# Shaping a minibinder against glutaredoxin

The binder covers a glutaredoxin surface built from helices, loops and part of a strand. A tryptophan-proline loop and a phenylalanine offer nonpolar surface, while aspartates, lysines and an arginine supply charge.

Target sequence: MGPELRESIDAFVAEHRVVLFMKGTKDAPRCGFSNTCVQILNSMNVPFADVDILANEDLRQGMKDYSSWPTFPQLYVGGEFFGGCDITVDAFKDGSLKEELERAMLE

Starting binder, 75 residues long: QKEKEEKIIEALAEVLKKYLSDKKFKKLLKVIKEAPGLNSREFYQKLLKNINPKEIKDDDFFEEIEEKRSAIKNQ

Backbone model:
């Protein structure tokens, strides 16, 4: 991953309190795991930026390097990588996702 | 439960066999068997400490791992 792409990712995840890098868009998810994360965030009334990594192969590979996580979706909260779909689902069920999101939205 | 953990191990063993050499298969199967009942964060952190994603020729390996584990875990 080149330094320009890294800087762009750094800026984007810092600019938005909640970002979902996903397959498809929040209005048209292209995989079940991406759809699950969108549904969780919508159910919690959390505004988030969505980024379709299928539209940009350099970004798709770059996000794997950036997060050290090999799959999508990838959830970022407060400028930091939170987890993929399974981690997000677990955190939703146990309430820790709500706590993390409230903290990020209050800042 | 113990039954779900055994089903997860069996399903993931099939994914490992599909994508990995015999040496890596045995190593990673041992890792998966040592970690019954880990939450998803702990499980995937342990998995990624024991395999370099660049050593996998097919990007679908990790997606299949997630699909099989999620399907059984959420039953």
């Amino acid at each position: 991953m080149g330094p320009e792409l890294r800087e762009s990712i750094d800026a984007f995840v810092a600019e938005h309190r909640v970002v979902l890098f996903m397959k498809g868009t929040k209005d048209a998810p292209r995989c079940g795991f991406s759809n699950t994360c969108v549904q969780i965030l919508n159910s919690m009334n959390v505004p988030f930026a969505d980024v379709d990594i299928l539209a940009n192969e350099d970004l798709r590979q770059g996000m794997k390097d950036y997060s050290s996580w090999p799959t999508f979706p990838q959830l970022y909260v407060g400028g930091e990588f939170f987890g993929g779909c399974d981690i997000t689902v677990d955190a939703f069920k146990d309430g820790s996702l709500k706590e993390e999101l409230e903290r990020a939205m209050l800042e | 439960q113990k039954e779900k953990e055994e089903k997860i191990i069996e399903a993931l063993a099939e994914v490992l066999k599909k994508y990995l050499s015999d040496k890596k298969f045995k190593k990673l199967l041992k890792v998966i068997k040592e970690a019954p009942g880990l939450n998803s964060r702990e499980f995937y952190q342990k998995l990624l400490k024991n395999i370099n994603p660049k050593e996998i020729k097919d990007d679908d390996f990790f997606e299949e791992i997630e699909e099989k584990r999620s399907a059984i875990k959420n039953q």

All structures and outcomes here are computational estimates, with no measurement behind them. Each candidate makes replacements in the parent, the best binder so far, and is ranked against it.

## E66T+R69K

In binder helix 4, E66 lies against target F33 and hydrogen-bonds to T71, while R69 forms a salt bridge with target D86. How do threonine and lysine fare?

The candidate ranks far lower and has no reliable docked structure. Threonine may be too short, and lysine keeps arginine's charge without its geometry, but their effects cannot be separated.

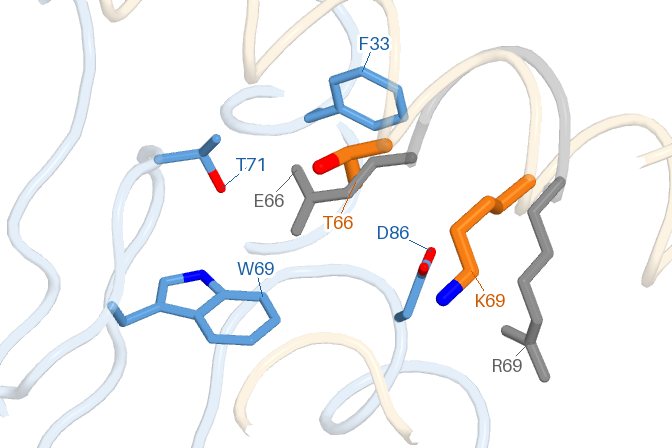
E66T+R69K, with old side chains gray, new ones orange, and target F33, W69, T71 and D86 blue. Each close-up shows one of several predicted models, with close polar atoms joined by dashes; only those that persist from model to model count as bonds in the text.

## R41D+Y44E

In helix 3, R41 hydrogen-bonds to the target's F82 backbone and touches I87, while Y44 meets target W69 and hydrogen-bonds to D86. What if both become acidic?

This pair ranks far lower, and its placement is uncertain. Losing hydrogen-bond donors and an aromatic ring while adding negative charge near target D86 probably hurts.

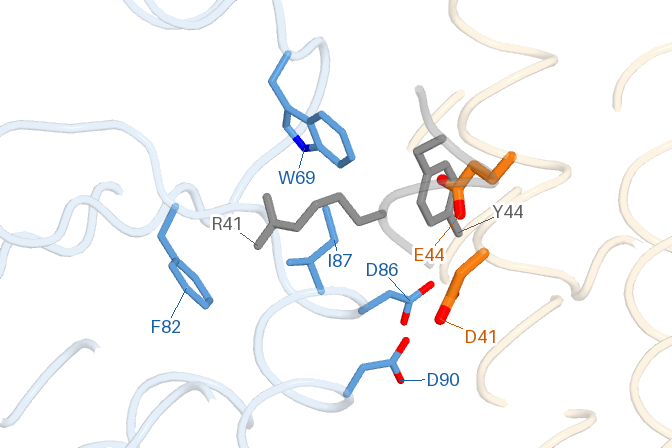
R41D+Y44E laid onto the parent's pose, near target W69, F82, D86, I87 and D90.

## L48M

L48 in helix 3 rests on target W69 and P70. What does methionine do there?

It ranks lower. M48 keeps P70 but loses W69, suggesting that its flexible chain covers this loop less well.

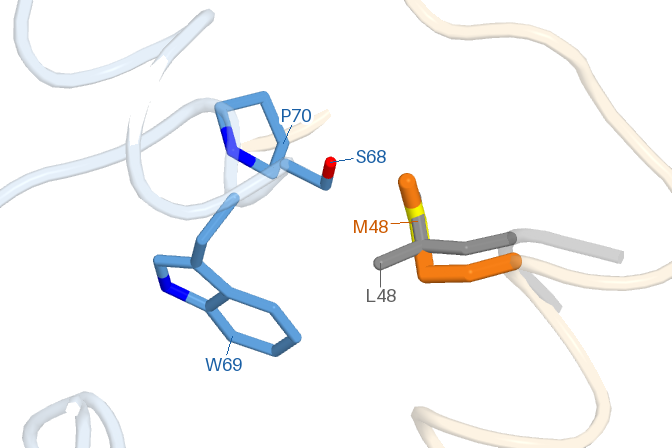
L48M beside target S68, W69 and P70.

## D59W+E66Y

In helix 4, D59 pairs with target K64, and E66 meets target F33 and T71. What happens with aromatic rings at both positions?

The ranking is far lower, with no dependable binding arrangement. Tryptophan cannot form the salt bridge and tyrosine may crowd its site, so either could be responsible.

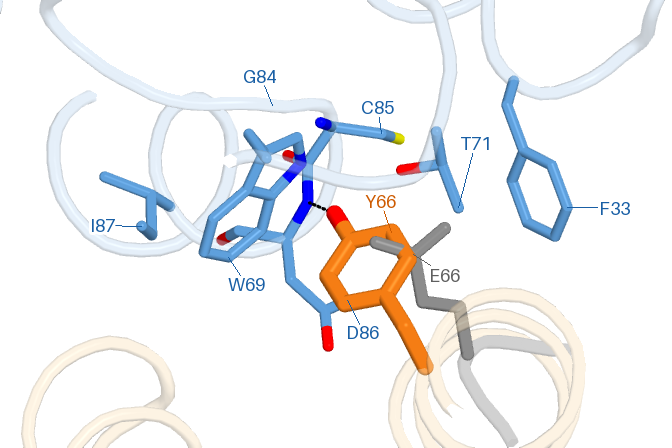
E66Y among target residues including F33, W69, T71 and D86.

## P53I

P53 sits in a binder loop without steady target contact. How does isoleucine compare?

It ranks higher and becomes the parent. I53 reaches target S68 and P70, probably extending the nonpolar interface along that loop.

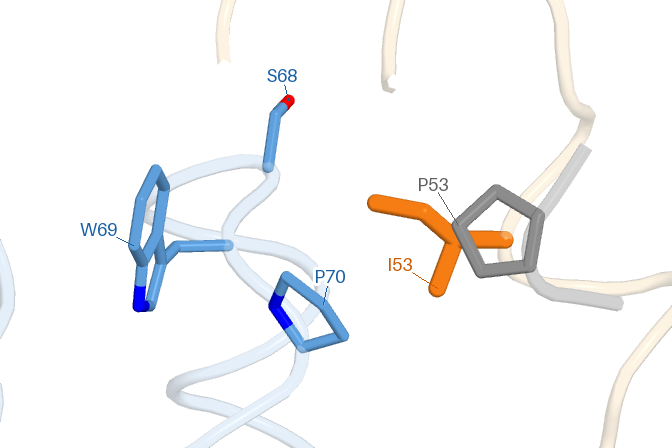
P53I beside target S68, W69 and P70.

## L48F+F62Y

L48 touches target W69 and P70, and F62 in binder helix 4 also meets P70. What follows from phenylalanine at 48 and tyrosine at 62?

The candidate ranks higher, so both replacements join P53I in the parent. The contact partners stay the same. A ring at 48 may fit the tryptophan-proline surface more fully, though neither replacement can be credited alone.

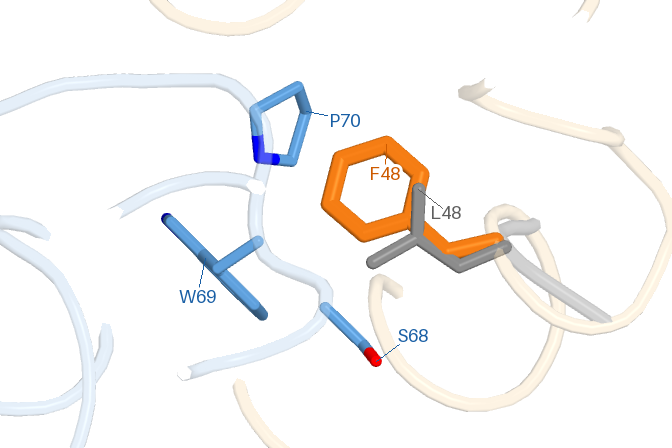
L48F beside target S68, W69 and P70.

## D58N+N74Q

The binder's loop residue D58 has no lasting target contact, and N74 in helix 4 only grazes target K93. What do asparagine and glutamine change?

The rank is about the same, and the parent stays. Neither new residue holds a target contact, which likely explains the tolerance.

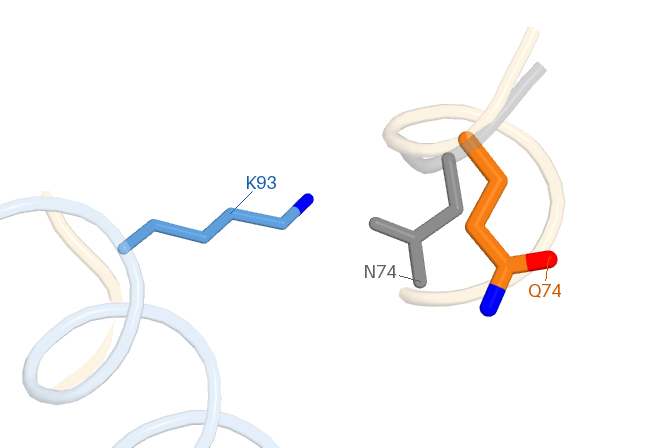
N74Q near target K93.

## E66D

E66 leans on target F33 and hydrogen-bonds to T71. What if it keeps its charge but becomes shorter?

Aspartate ranks lower. D66 retains those contacts, but binder Y44 loses its packing and hydrogen bond with target D86. Accommodating the shorter chain may shift the interface elsewhere.

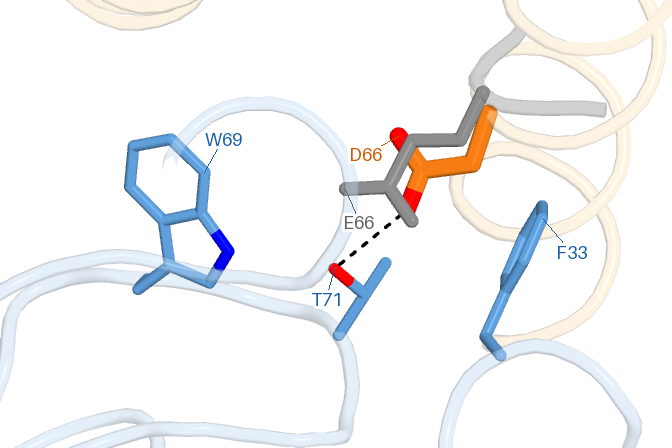
E66D beside target F33, W69 and T71.

## E66W+S70W

E66 and S70 in helix 4 both touch target F33, and hydrogen-bond to target T71 and D86 respectively. How do tryptophans fare?

They rank far lower. W66 contacts target F33, W69, G84 and C85, while W70 contacts target F33, C85, D86 and V89. The hydrogen bonds are gone, and broader packing apparently fails to compensate.

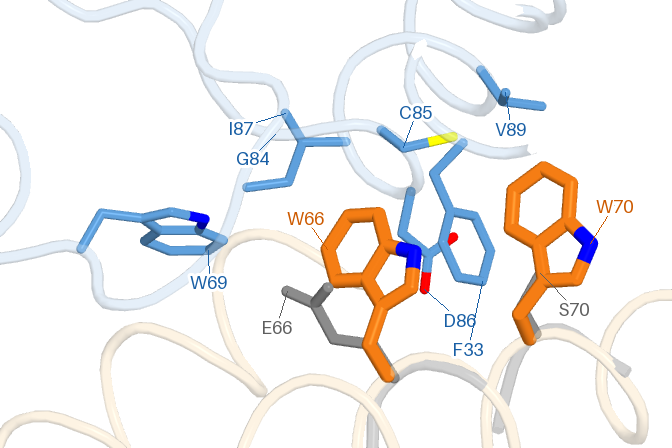
E66W+S70W among target residues including F33, W69, C85 and D86.

## F48V+E63D

F48 covers target W69 and P70, while E63 in helix 4 forms salt bridges with target K23 and R60. What comes of shortening both?

The result ranks far lower. V48 keeps only W69, and D63 merely brushes target K23 and T71. Both seem to lack reach, although their shares of the loss are unknown.

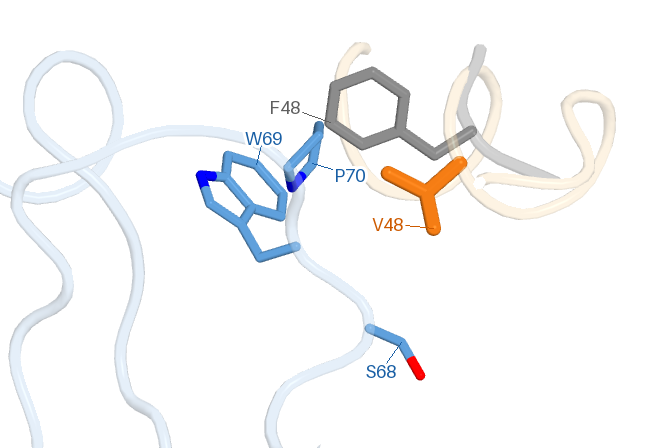
F48V beside target S68, W69 and P70.

## N39L

N39, in the loop before binder helix 3, makes glancing contact with target D90. What does leucine do here?

It ranks far lower, with no trustworthy docking. So faint a contact does not explain this; asparagine may instead support the start of the helix.

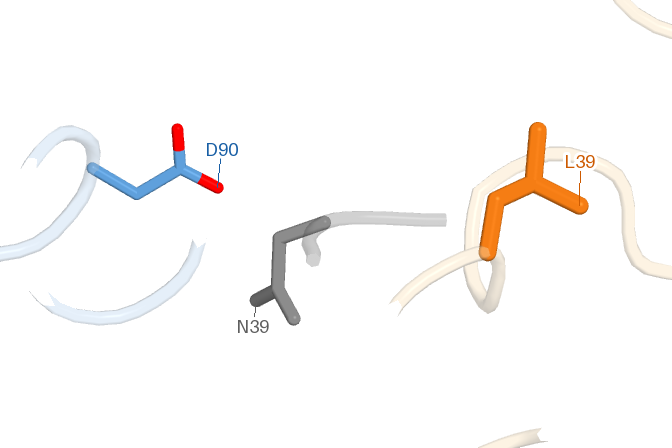
N39L laid onto the parent's pose, near target D90.

## E63Q+S70K

E63 pairs with target K23 and R60, while S70 touches target F33 and hydrogen-bonds to D86. How do glutamine and lysine compare?

Together they rank far lower, leaving the binder's position unresolved. Neutral glutamine cannot make salt bridges, and lysine may be too large for serine's space.

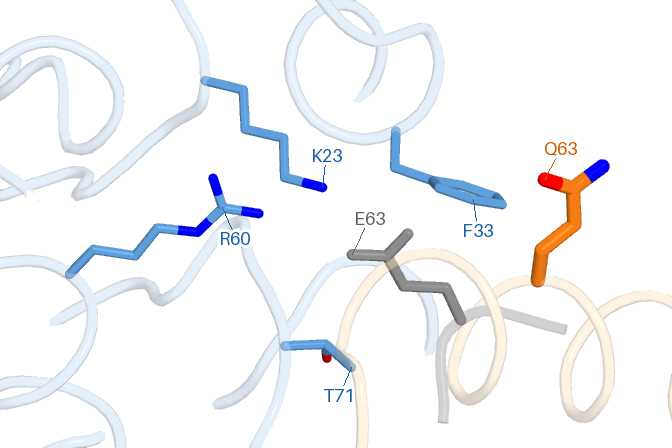
E63Q beside target K23, F33, R60 and T71.

## L28V+N74Q

L28 in helix 2 has no consistent target partner, and N74 just reaches target K93. What happens with valine and glutamine?

The candidate ranks roughly level with the parent, which is kept. Neither replacement engages the target steadily, so these positions seem peripheral.

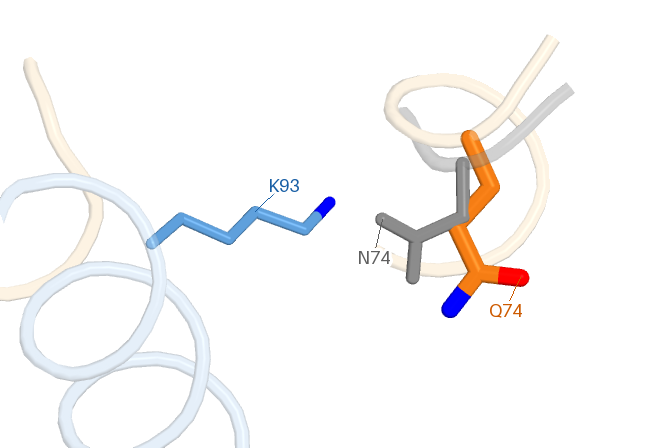
N74Q with target K93.

## E66V

E66 offers packing to target F33 and a hydrogen bond to T71. How does nonpolar valine fare?

Valine ranks lower. It still touches F33 but loses T71, suggesting that glutamate's reach and polar tip contribute.

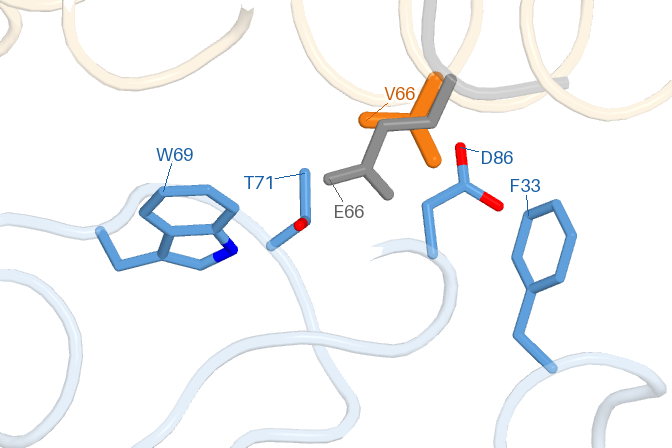
E66V beside target F33, W69, T71 and D86.

## F25Y

F25 in helix 2 makes no sustained target contact. What does adding a hydroxyl do?

The ranking is essentially unchanged, and the parent remains. Y25 also stays off the target, presumably leaving the interface undisturbed.

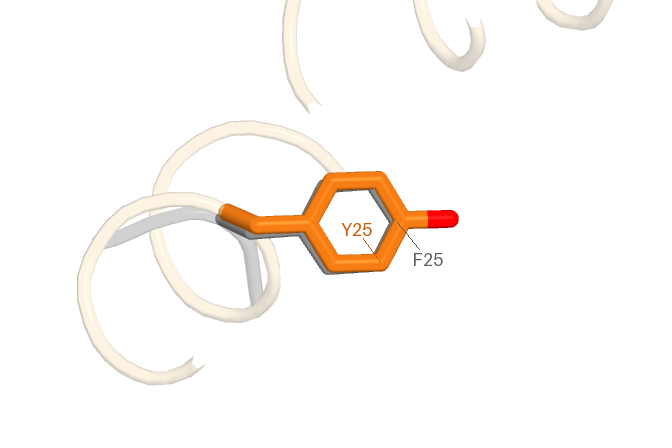
F25Y, with no target residue close enough to draw.

## S40E

S40 in helix 3 sits against target D86 and I87 and hydrogen-bonds to D90 through both backbone and side chain. What if it becomes glutamate?

This candidate ranks far lower and cannot be placed reliably. A longer, negative side chain probably meets both crowding and repulsion beside the target's aspartates.

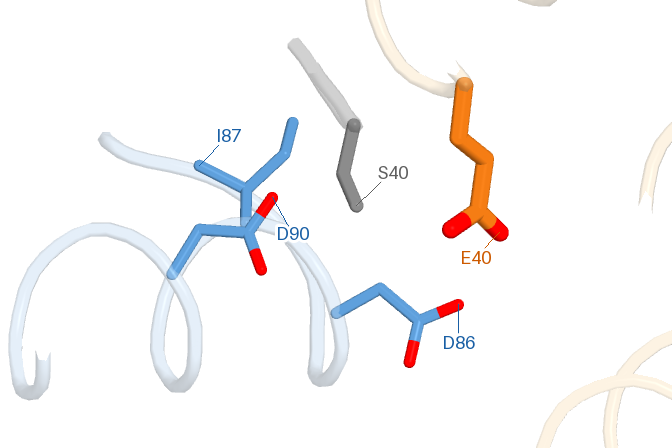
S40E laid onto the parent's pose, near target D86, I87 and D90.

## F48A+E67D

F48 lies over target W69 and P70, and E67 in helix 4 touches target F33. What follows from alanine and aspartate?

The pair ranks far lower, without a convincing modelled complex. Removing the ring likely uncovers the target loop, though the shorter acid may also matter.

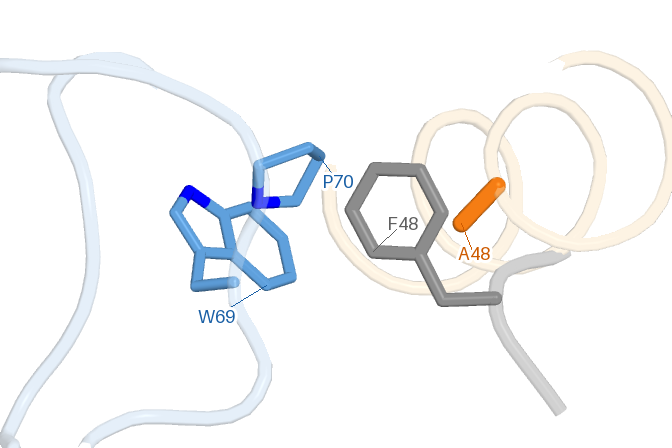
F48A beside target W69 and P70.

## N39D+S40Y

N39 skims target D90, while S40 hydrogen-bonds to it and nestles against target D86 and I87. How do aspartate and tyrosine fare?

They rank far lower, and the docking is uncertain. Added negative charge near D90, a bulky ring in serine's place, or both could account for it.

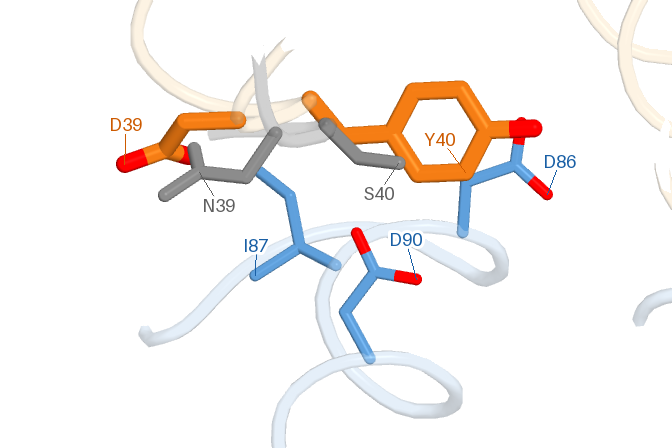
N39D+S40Y laid onto the parent's pose, near target D86, I87 and D90.

## L48F+P53I+F62Y

The best design overall carries these three replacements, ranks higher than the start and has a confidently predicted interface.

Final sequence: QKEKEEKIIEALAEVLKKYLSDKKFKKLLKVIKEAPGLNSREFYQKLFKNINIKEIKDDDFYEEIEEKRSAIKNQ

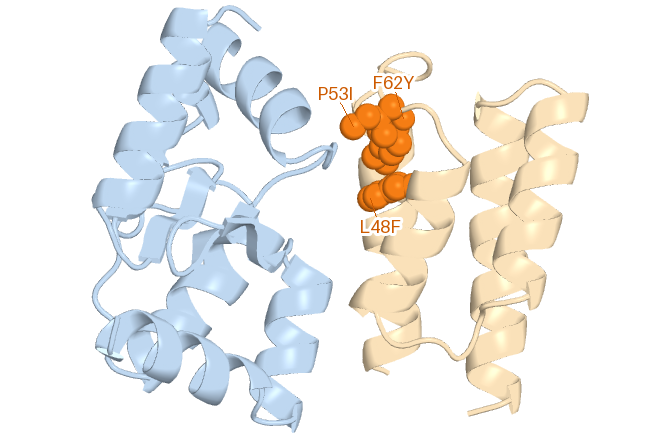
The final complex, with the target pale blue, the binder pale orange, and the L48F+P53I+F62Y side chains as orange spheres.

What does this target want from a binder?

The predictions favor nonpolar coverage of the target's W69 and P70 loop, supplied by binder Y44, F48, I53 and Y62. Isoleucine at 53 helps on its own, whereas F48 and Y62 are supported only as a pair.

Around that patch, they favor polar side chains of suitable length. Binder E66 spans target F33 and T71, with binder E67 also against F33. The binder's acidic D59 and E63 face target K23, R60 and K64, while its basic R69 and K73 pair with target D86 and D90. Small serines at binder positions 40 and 70 hydrogen-bond to those same aspartates, and binder R41 reaches the target's F82 backbone.

The predictions argue against small residues at binder position 48, shorter acids at 63 or 66, bulk at 40, 66 or 70, negative charge near the target's aspartates, and replacing binder N39. Several of these cautions rest on paired replacements. The conservative changes tried at binder positions 25, 28, 58 and 74 make little predicted difference.